The site on Cas2, a CRISPR-associated protein from Bacillales, poses a problem of mixed chemistry. Nonpolar side chains from a strand and a helix lie among charged ones, so a binder has to cover greasy surface without stripping water from charges it cannot pair. All structures and binding effects described here are computed, and none has been measured.

The target sequence is: MNRVAVITVGKTHSGKTTFAKALERQLANAIVVDQDNHAEILKTYYPVLVPKEGANAIKYALTQTIVDHAVDQTDCHVISCNANRNRQGRLKLLDFYRSKGFTTILVNFDMADELLETRIDQSGRDTSILRTVSSFHDVLKRQQAESIDNPGVTPTPDEADYLIHVANEQQVEAAISDIIIIASRGNGS

The starting nanobody is: QVQLQESGGGLVQAGGSLRLSCTTSGFTISEYVMSWFRQAPGEEREFVGEILGRLGLTRYADSVKGRFTISRDNAKNTFYLQMNSLKTEDTAVYYCARGKYVGLPDHEEYYDPWGQGTQVTVSS

Co-folded model of the target and the binder:
Amino acid sequence: MNRVAVITVGKTHSGKTTFAKALERQLANAIVVDQDNHAEILKTYYPVLVPKEGANAIKYALTQTIVDHAVDQTDCHVISCNANRNRQGRLKLLDFYRSKGFTTILVNFDMADELLETRIDQSGRDTSILRTVSSFHDVLKRQQAESIDNPGVTPTPDEADYLIHVANEQQVEAAISDIIIIASRGNGS
Amino acid sequence: QVQLQESGGGLVQAGGSLRLSCTTSGFTISEYVMSWFRQAPGEEREFVGEILGRLGLTRYADSVKGRFTISRDNAKNTFYLQMNSLKTEDTAVYYCARGKYVGLPDHEEYYDPWGQGTQVTVSS
């Protein structure tokens, strides 16, 4: 079986979560790993453990525990649904999955900033998971500045086995179709 | 009938560039895995790269990553290999091939048909 690790790259509200859930439903034996879900669990049931400032070590540890179990104890595909806009962190994540025998797929969400502002205005997402800023508009502003200051935020084709760029719903549907093709390889005939 | 024909081979100096074309007929290239392979004298055929799917996803062998680019023009039923920063070890006969939907991309038994090949020679 050819296991795939699908890593999303994109600004807040770019459609990563919607894509990840749609892929999970259509790709058999896949799990979405989304750090925002882990943050919500920690906020809801263990708020005293969440640091007010600095690295969120407990969120990372919880995420890594889930990933390690999926990788080592199952044959699931993994859909890593995060911004992943820091190049060094992204490359370390890709190297981890590659070292475990996964085919790596980057999915870059390239949505116009005006559309992201509109989507944030309409979304109603819970802001209580935000620690250092008060709104998703502030998250977007930081991410826009990162794009200008750091050309490495956008992934390049040499980073993973496959790189997919998505800017609209038709491309999302095509990306899911193509990922399913890639996942079916290696054990066929 | 299904046909593949490579063109664009030739002699080029190290550090130079060359673009190969694979013109196809008898099928729709976006419905298949389309790949480039190469074979140096006395060597086995080596996977170079592929293009697949509705989005034209590409993947490359480690030896050519960052230097070679595969693209396609579905309207012309043609796909291309752009080779930059060529090295003498890139000297080989280059083949295009139509792949099966399922199978390992670097295994030549999963491809049918093959082109006739085009010679690329990189001089020092």
């Amino acid at each position: 079986m050819n296991r795939v690790a699908v890593i999303t790259v994109g600004k807040t509200h770019s459609g990563k979560t919607t894509f990840a859930k749609a892929l999970e439903r259509q790709l058999a034996n896949a799990i979405v790993v989304d750090q925002d879900n882990h943050a919500e669990i920690l906020k809801t049931y263990y708020p005293v453990l969440v640091p007010k400032e600095g690295a969120n070590a407990i969120k990372y540890a919880l995420t890594q525990t889930i990933v390690d179990h999926a990788v080592d104890q199952t044959d699931c595909h993994v859909i890593s649904c995060n911004a992943n806009r820091n190049r060094q962190g992204r490359l370390k994540l890709l190297d981890f999955y590659r070292s475990k025998g996964f085919t790596t797929i980057l999915v870059n969400f390239d949505m116009a900033d005006e559309l992201l502002e509109t989507r944030i205005d309409q979304s109603g997402r819970d802001t209580s998971i935000l620690r250092t800023v008060s709104s998703f508009h502030d998250v977007l502003k930081r991410q826009q500045a990162e794009s200008i200051d750091n050309p490495g935020v956008t992934p390049t084709p040499d980073e993973a086995d496959y790189l997919i760029h998505v800017a609209n719903e038709q491309q999302v549907e095509a990306a899911i179709s193509d990922i399913i093709i890639i996942a079916s390889r290696g054990n066929g005939s | 009938q299904v046909q593949l024909q490579e063109s664009g081979g030739g002699l080029v100096q190290a550090g130079g560039s060359l673009r190969l074309s694979c013109t196809t007929s008898g099928f729709t290239i976006s419905e298949y895995v389309m790949s480039w392979f190469r074979q140096a004298p006395g060597e086995e055929r080596e996977f170079v790269g592929e293009i697949l799917g509705r989005l034209g996803l590409t993947r490359y062998a480690d030896s050519v990553k960052g230097r070679f680019t595969i693209s396609r023009d579905n309207a012309k039923n043609t796909f291309y290999l752009q080779m930059n920063s060529l090295k003498t070890e890139d000297t080989a006969v280059y083949y295009c091939a139509r792949g099966k939907y399922v199978g390992l991309p670097d295994h030549e038994e999963y491809y049918d048909p093959w082109g006739q090949g085009t010679q690329v020679t990189v001089s020092s």

Residues are numbered sequentially along each chain, without an antibody numbering scheme. At the start, the binder's CDR2 lies against the target's strand around Y162 and its helix around D178, while CDR3 reaches target I181, R185 and G188. Every mutation is in the binder and is made on the current lead, initially this starting design.

The first design combines R54H and L57W in CDR2. R54 rests on target A174 and makes a backbone hydrogen bond to D178, while L57 sits against target Y162, I164 and D178. Predicted affinity decreases sharply, and no reliable binding pose emerges. Tryptophan may be too bulky for the space between strand and helix, though the two mutations cannot be separated.

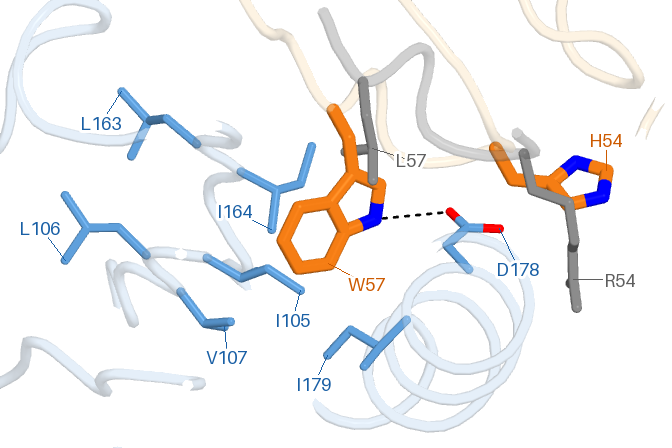
R54H and L57W near target L163, I164, D178 and I179, with old side chains in gray, new ones in orange and target residues in blue. In every panel, a dashed line is a polar contact in that particular model; the text counts only contacts that most of the models share.

In CDR3, L104G and P105Q replace a leucine that grazes target R185 and G186 and a proline that leans on R185. The modelled interface improves, and this design becomes the current lead. G104 makes a backbone hydrogen bond to R185, and Q105 touches R185 and G186. Binder V102 takes over from Y101 against target I181, and binder R59 loses contact with target D161. A more flexible loop may settle more easily around the arginine.

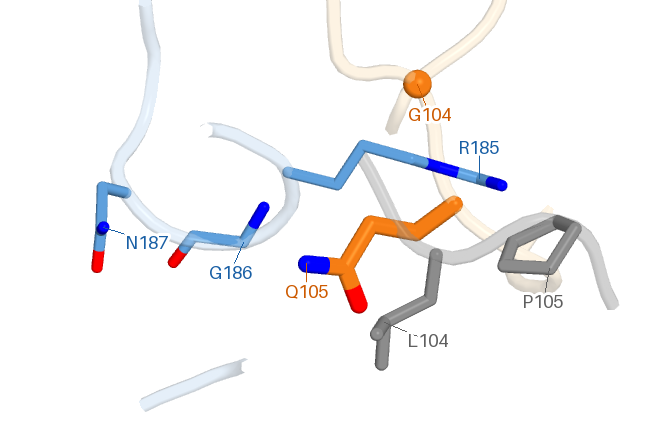
L104G and P105Q beside target R185, G186 and N187.

R54E reverses the charge next to target A174 and D178, and its partner G103I enlarges a CDR3 glycine that lightly touches target I181, S184, R185 and S189. The pair is predicted to impair binding severely. The binder can no longer be placed with confidence, and either repulsion from D178 or crowding by the isoleucine could be responsible.

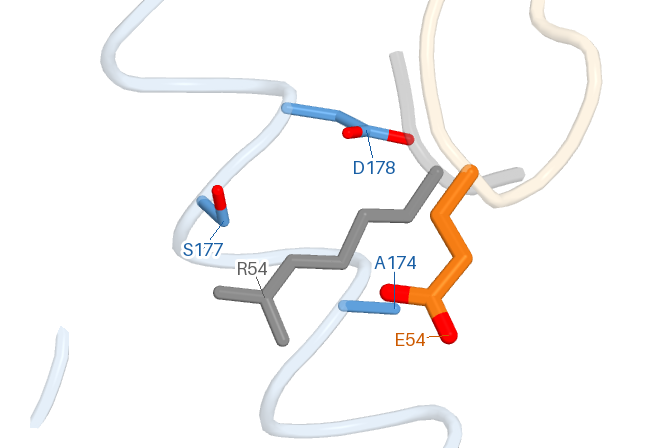
R54E with target A174, S177 and D178.

G53P alters a CDR2 glycine in marginal contact with target D178 and I181. The modelled interface deteriorates badly, leaving no dependable pose. Proline restricts the backbone and removes its amide hydrogen, so the loop probably needs a shape or a clearance that glycine allows.

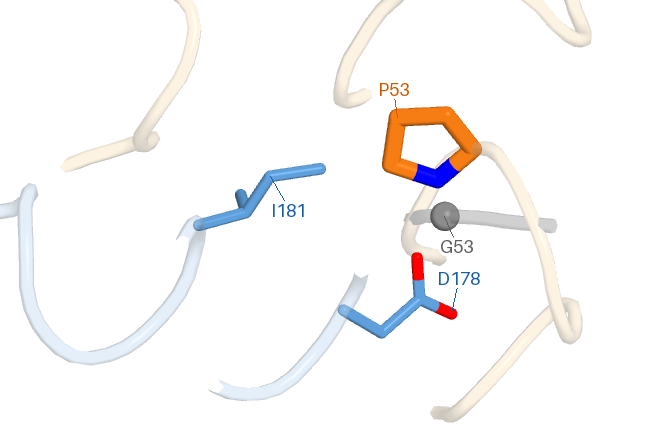
G53P with target D178 and I181.

The next design pairs L57I, at the contact with target Y162, I164 and D178, with G103Y, at the glycine that skims target S184 and R185. Predicted affinity falls steeply. No trustworthy pose is available to explain why, but both designs that enlarge G103 fare alike, which suggests limited room there without isolating the cause.

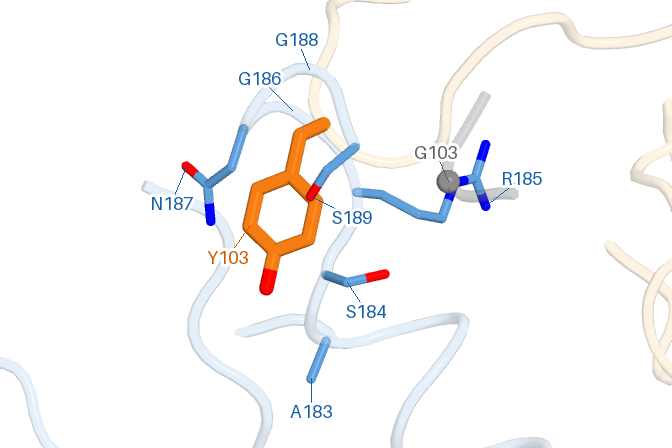
G103Y laid onto the current lead's pose, beside target residues A183 to S189.

G104Q puts a side chain on the CDR3 residue whose backbone bonds to target R185. Predicted affinity is essentially unchanged, and the current lead keeps G104. Q104 lies against target G188 instead of making that bond. Binder V33 gains contact with R185, Y101 replaces V102 on target I181, and Q105 leaves target G186. These exchanges appear to balance, so glycine is not essential here.

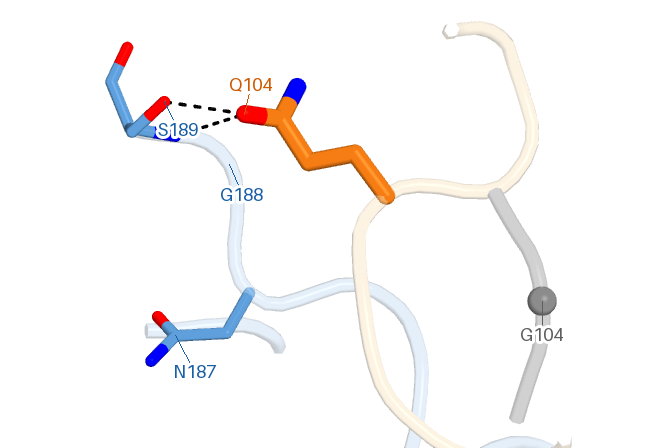
G104Q near target N187, G188 and S189, with the old binder laid onto the new pose.

L57P and D106N change the leucine on target Y162, I164 and D178 and a CDR3 aspartate that only brushes target R185. Predicted affinity increases greatly, and both mutations are carried forward. P57 touches the same residues as the leucine, while N106 has no lasting contact. Binder V33 reaches R185 and L55 reaches target Q171, although the V102 contact with I181, the G104 bond to R185 and the Q105 contact with G186 are lost. Proline may hold CDR2 in a suitable shape, but removing the charge at 106 could also contribute.

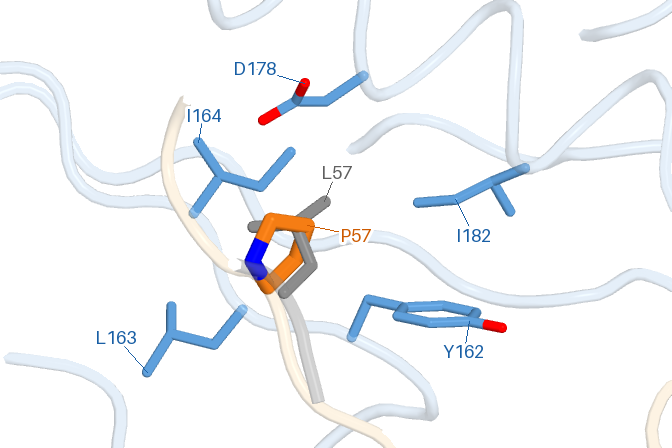
L57P among target Y162, L163, I164, D178 and I182.

E50R comes together with R54Y. Binder E50 hydrogen-bonds to target Y162 and forms a salt bridge with R185, and R54 still lies by target A174 and D178. The design is predicted to impair binding heavily and yields no convincing pose. Placing a positive charge where R185 had an acidic partner is a plausible cause, though the tyrosine's share is unknown.

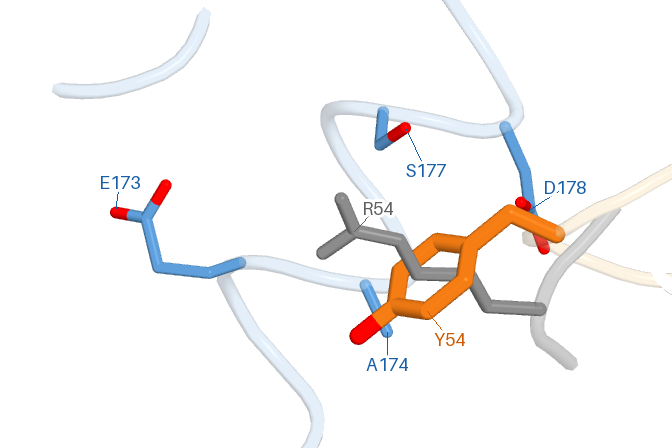
R54Y laid onto the current lead's pose, with target E173, A174, S177 and D178.

R54K and L55S change neighbours that both make backbone hydrogen bonds to target D178. R54 also touches target A174, and L55 covers I164, Q171, A174 and A175. The modelled interface deteriorates greatly. Both backbone bonds survive, S55 adds a hydrogen bond to D178, and binder L52 gains contact with that residue. However, K54 leaves A174, and serine retains only A174 from the leucine's patch. The extra polar bond apparently cannot repay the lost nonpolar contact.

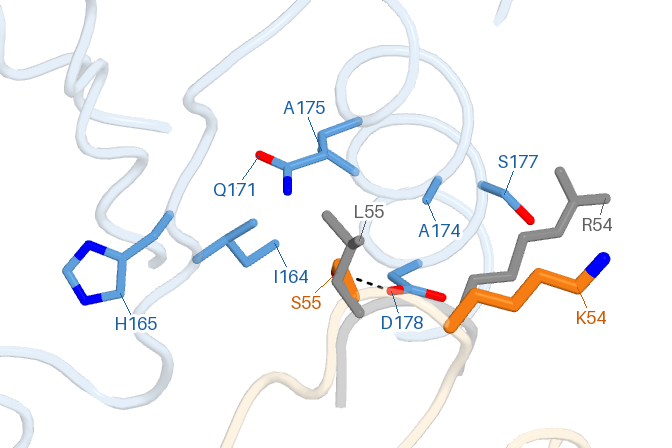
R54K and L55S with target I164, Q171, A174, A175 and D178.

Further along CDR2, T58V and R59L replace a threonine at the fringe of target D161, Y162 and L163 and an arginine lying against D161 and Y162. A large decrease in predicted affinity follows, with no reliable pose. Two purely nonpolar side chains may be a poor match for the surface near the acidic D161.

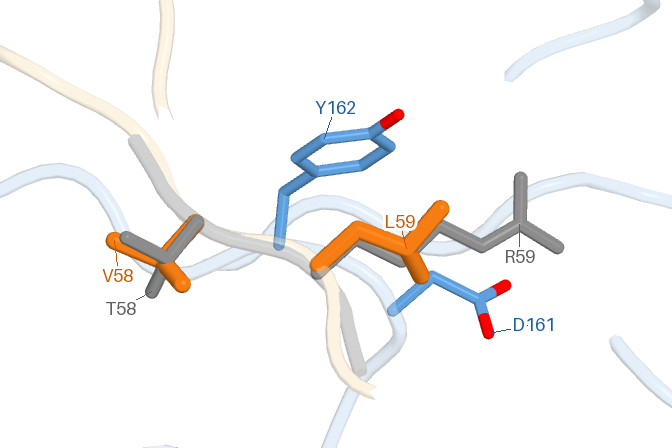
T58V and R59L beside target D161 and Y162.

G56F and Y110F alter a CDR2 glycine that scarcely meets target D178 and a CDR3 tyrosine with no persistent target contact. Together they are predicted to impair binding strongly, and the binder's placement becomes uncertain. A phenyl ring at 56 could crowd the target helix or distort CDR2, although an indirect effect of Y110F remains possible.

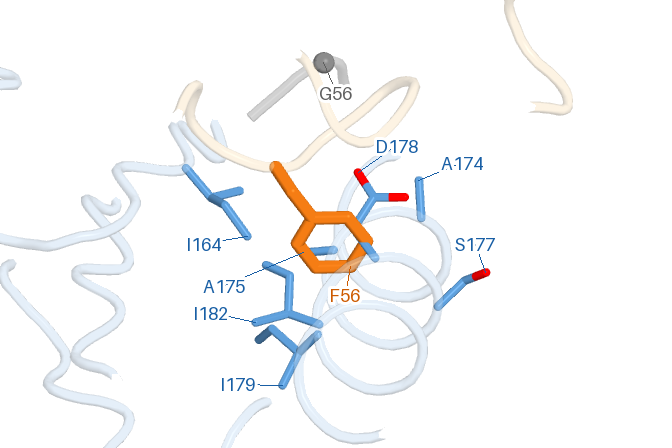
G56F laid onto the current lead's pose, near target I164, A175, D178 and I182.

Q105G removes the CDR3 side chain that rests on target R185. Predicted affinity increases, making this the current lead. G105 forms a backbone hydrogen bond to R185, binder V102 returns to target I181, and framework K65 bonds to the backbone of target A160. Binder E50 now presses against target Y162 as L52 leaves it. Glycine probably lets the main chain approach the arginine more closely.

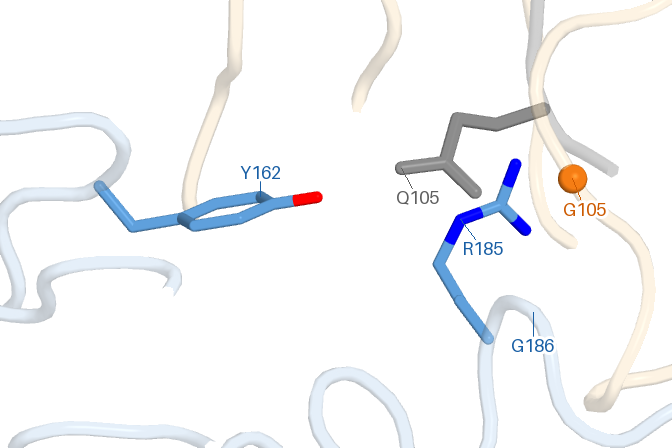
Q105G with target Y162, R185 and G186.

G99L enlarges a CDR3 glycine that has no stable contact with the target. The modelled interface is about as good as before, and the mutation is not kept. L99 touches target R185, binder N106 hydrogen-bonds to it, and binder L52 meets target Y162 and D178. The contacts do not explain why these additions bring no benefit.

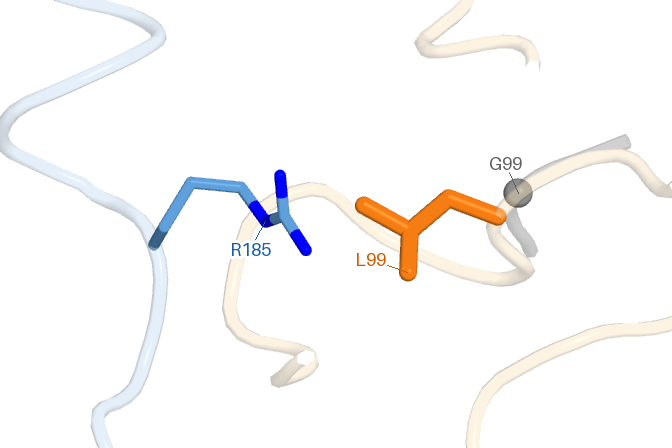
G99L beside target R185.

P57V exchanges the proline on target Y162, I164 and D178 for a branched side chain of similar size. Predicted affinity decreases, so proline stays. Valine touches the same residues, but binder K65 loses its contact with target D158 and its bond to A160. This suggests that proline helps through backbone shape and the way the binder sits on the target.

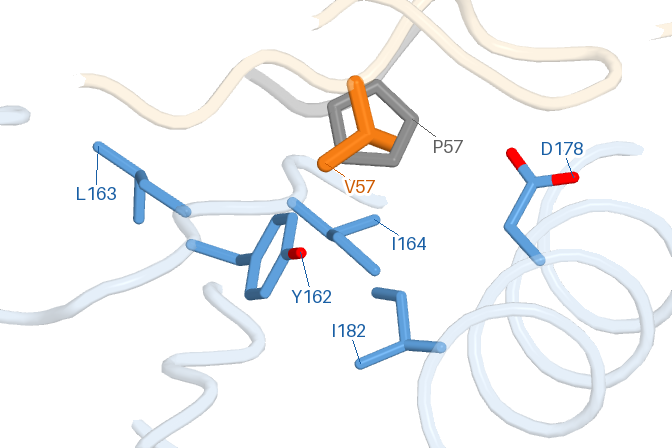
P57V among target Y162, L163, I164, D178 and I182.

R54E is now paired with G105S, changing the arginine by target A174 and D178 and the glycine bonded to target R185. Predicted affinity holds roughly level, and neither mutation is adopted. E54 keeps the arginine's contacts, S105 keeps the backbone bond and touches target G186, and binder G103 gains a backbone bond to R185. Unless the two mutations offset each other, charge at 54 matters little. That points toward G103I in the earlier R54E design, although that design was built on a different lead.

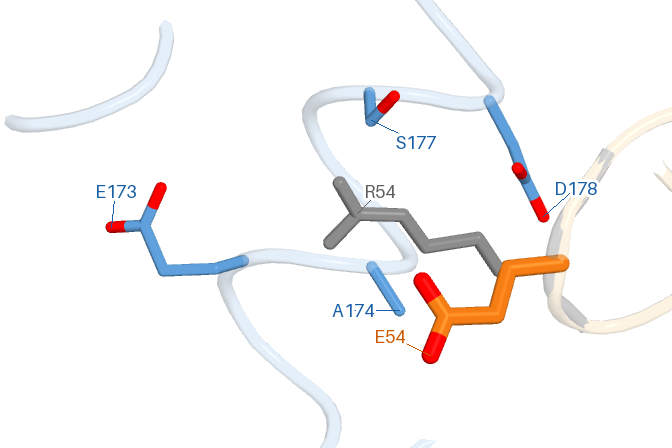
R54E with target E173, A174, S177 and D178.

The best design overall carries L57P, L104G, P105G and D106N relative to the start. Its predicted affinity is much higher, and its interface is modelled with confidence.

Its sequence is: QVQLQESGGGLVQAGGSLRLSCTTSGFTISEYVMSWFRQAPGEEREFVGEILGRLGPTRYADSVKGRFTISRDNAKNTFYLQMNSLKTEDTAVYYCARGKYVGGGNHEEYYDPWGQGTQVTVSS

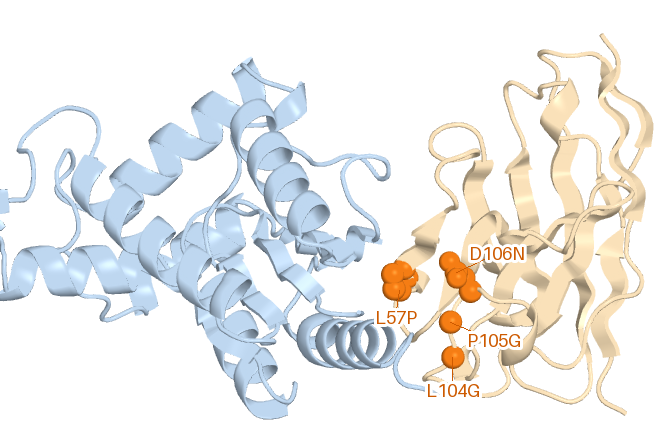
The whole final complex, with the target in pale blue, the binder in pale orange and the side chains that differ from the start as orange spheres.

On this target, the predictions favor a CDR2 that fits closely across strand and helix. That means leucine at 55 over target Q171, A174 and A175, proline at 57 against Y162, I164 and D178, and backbone hydrogen bonds from 54 and 55 to D178. Nonpolar L52 and V102 cover target I181, while the binder's R59 and K65 lie along the acidic loop bearing target D158 and D161. Around target R185, the predictions favor glutamate at 50, which also bonds to Y162, and a small residue at 105 whose backbone can reach the arginine. Binder V33 and Y111 complete that site in the final model.

The predictions argue against proline at 53 and, less certainly because these mutations came in pairs, against bulk at 56 or 103, tryptophan at 57, serine at 55, a positive charge at 50 and nonpolar replacements at 58 and 59. Positions 99 and 104 tolerate the substitutions tried, but added contacts alone do not raise predicted affinity.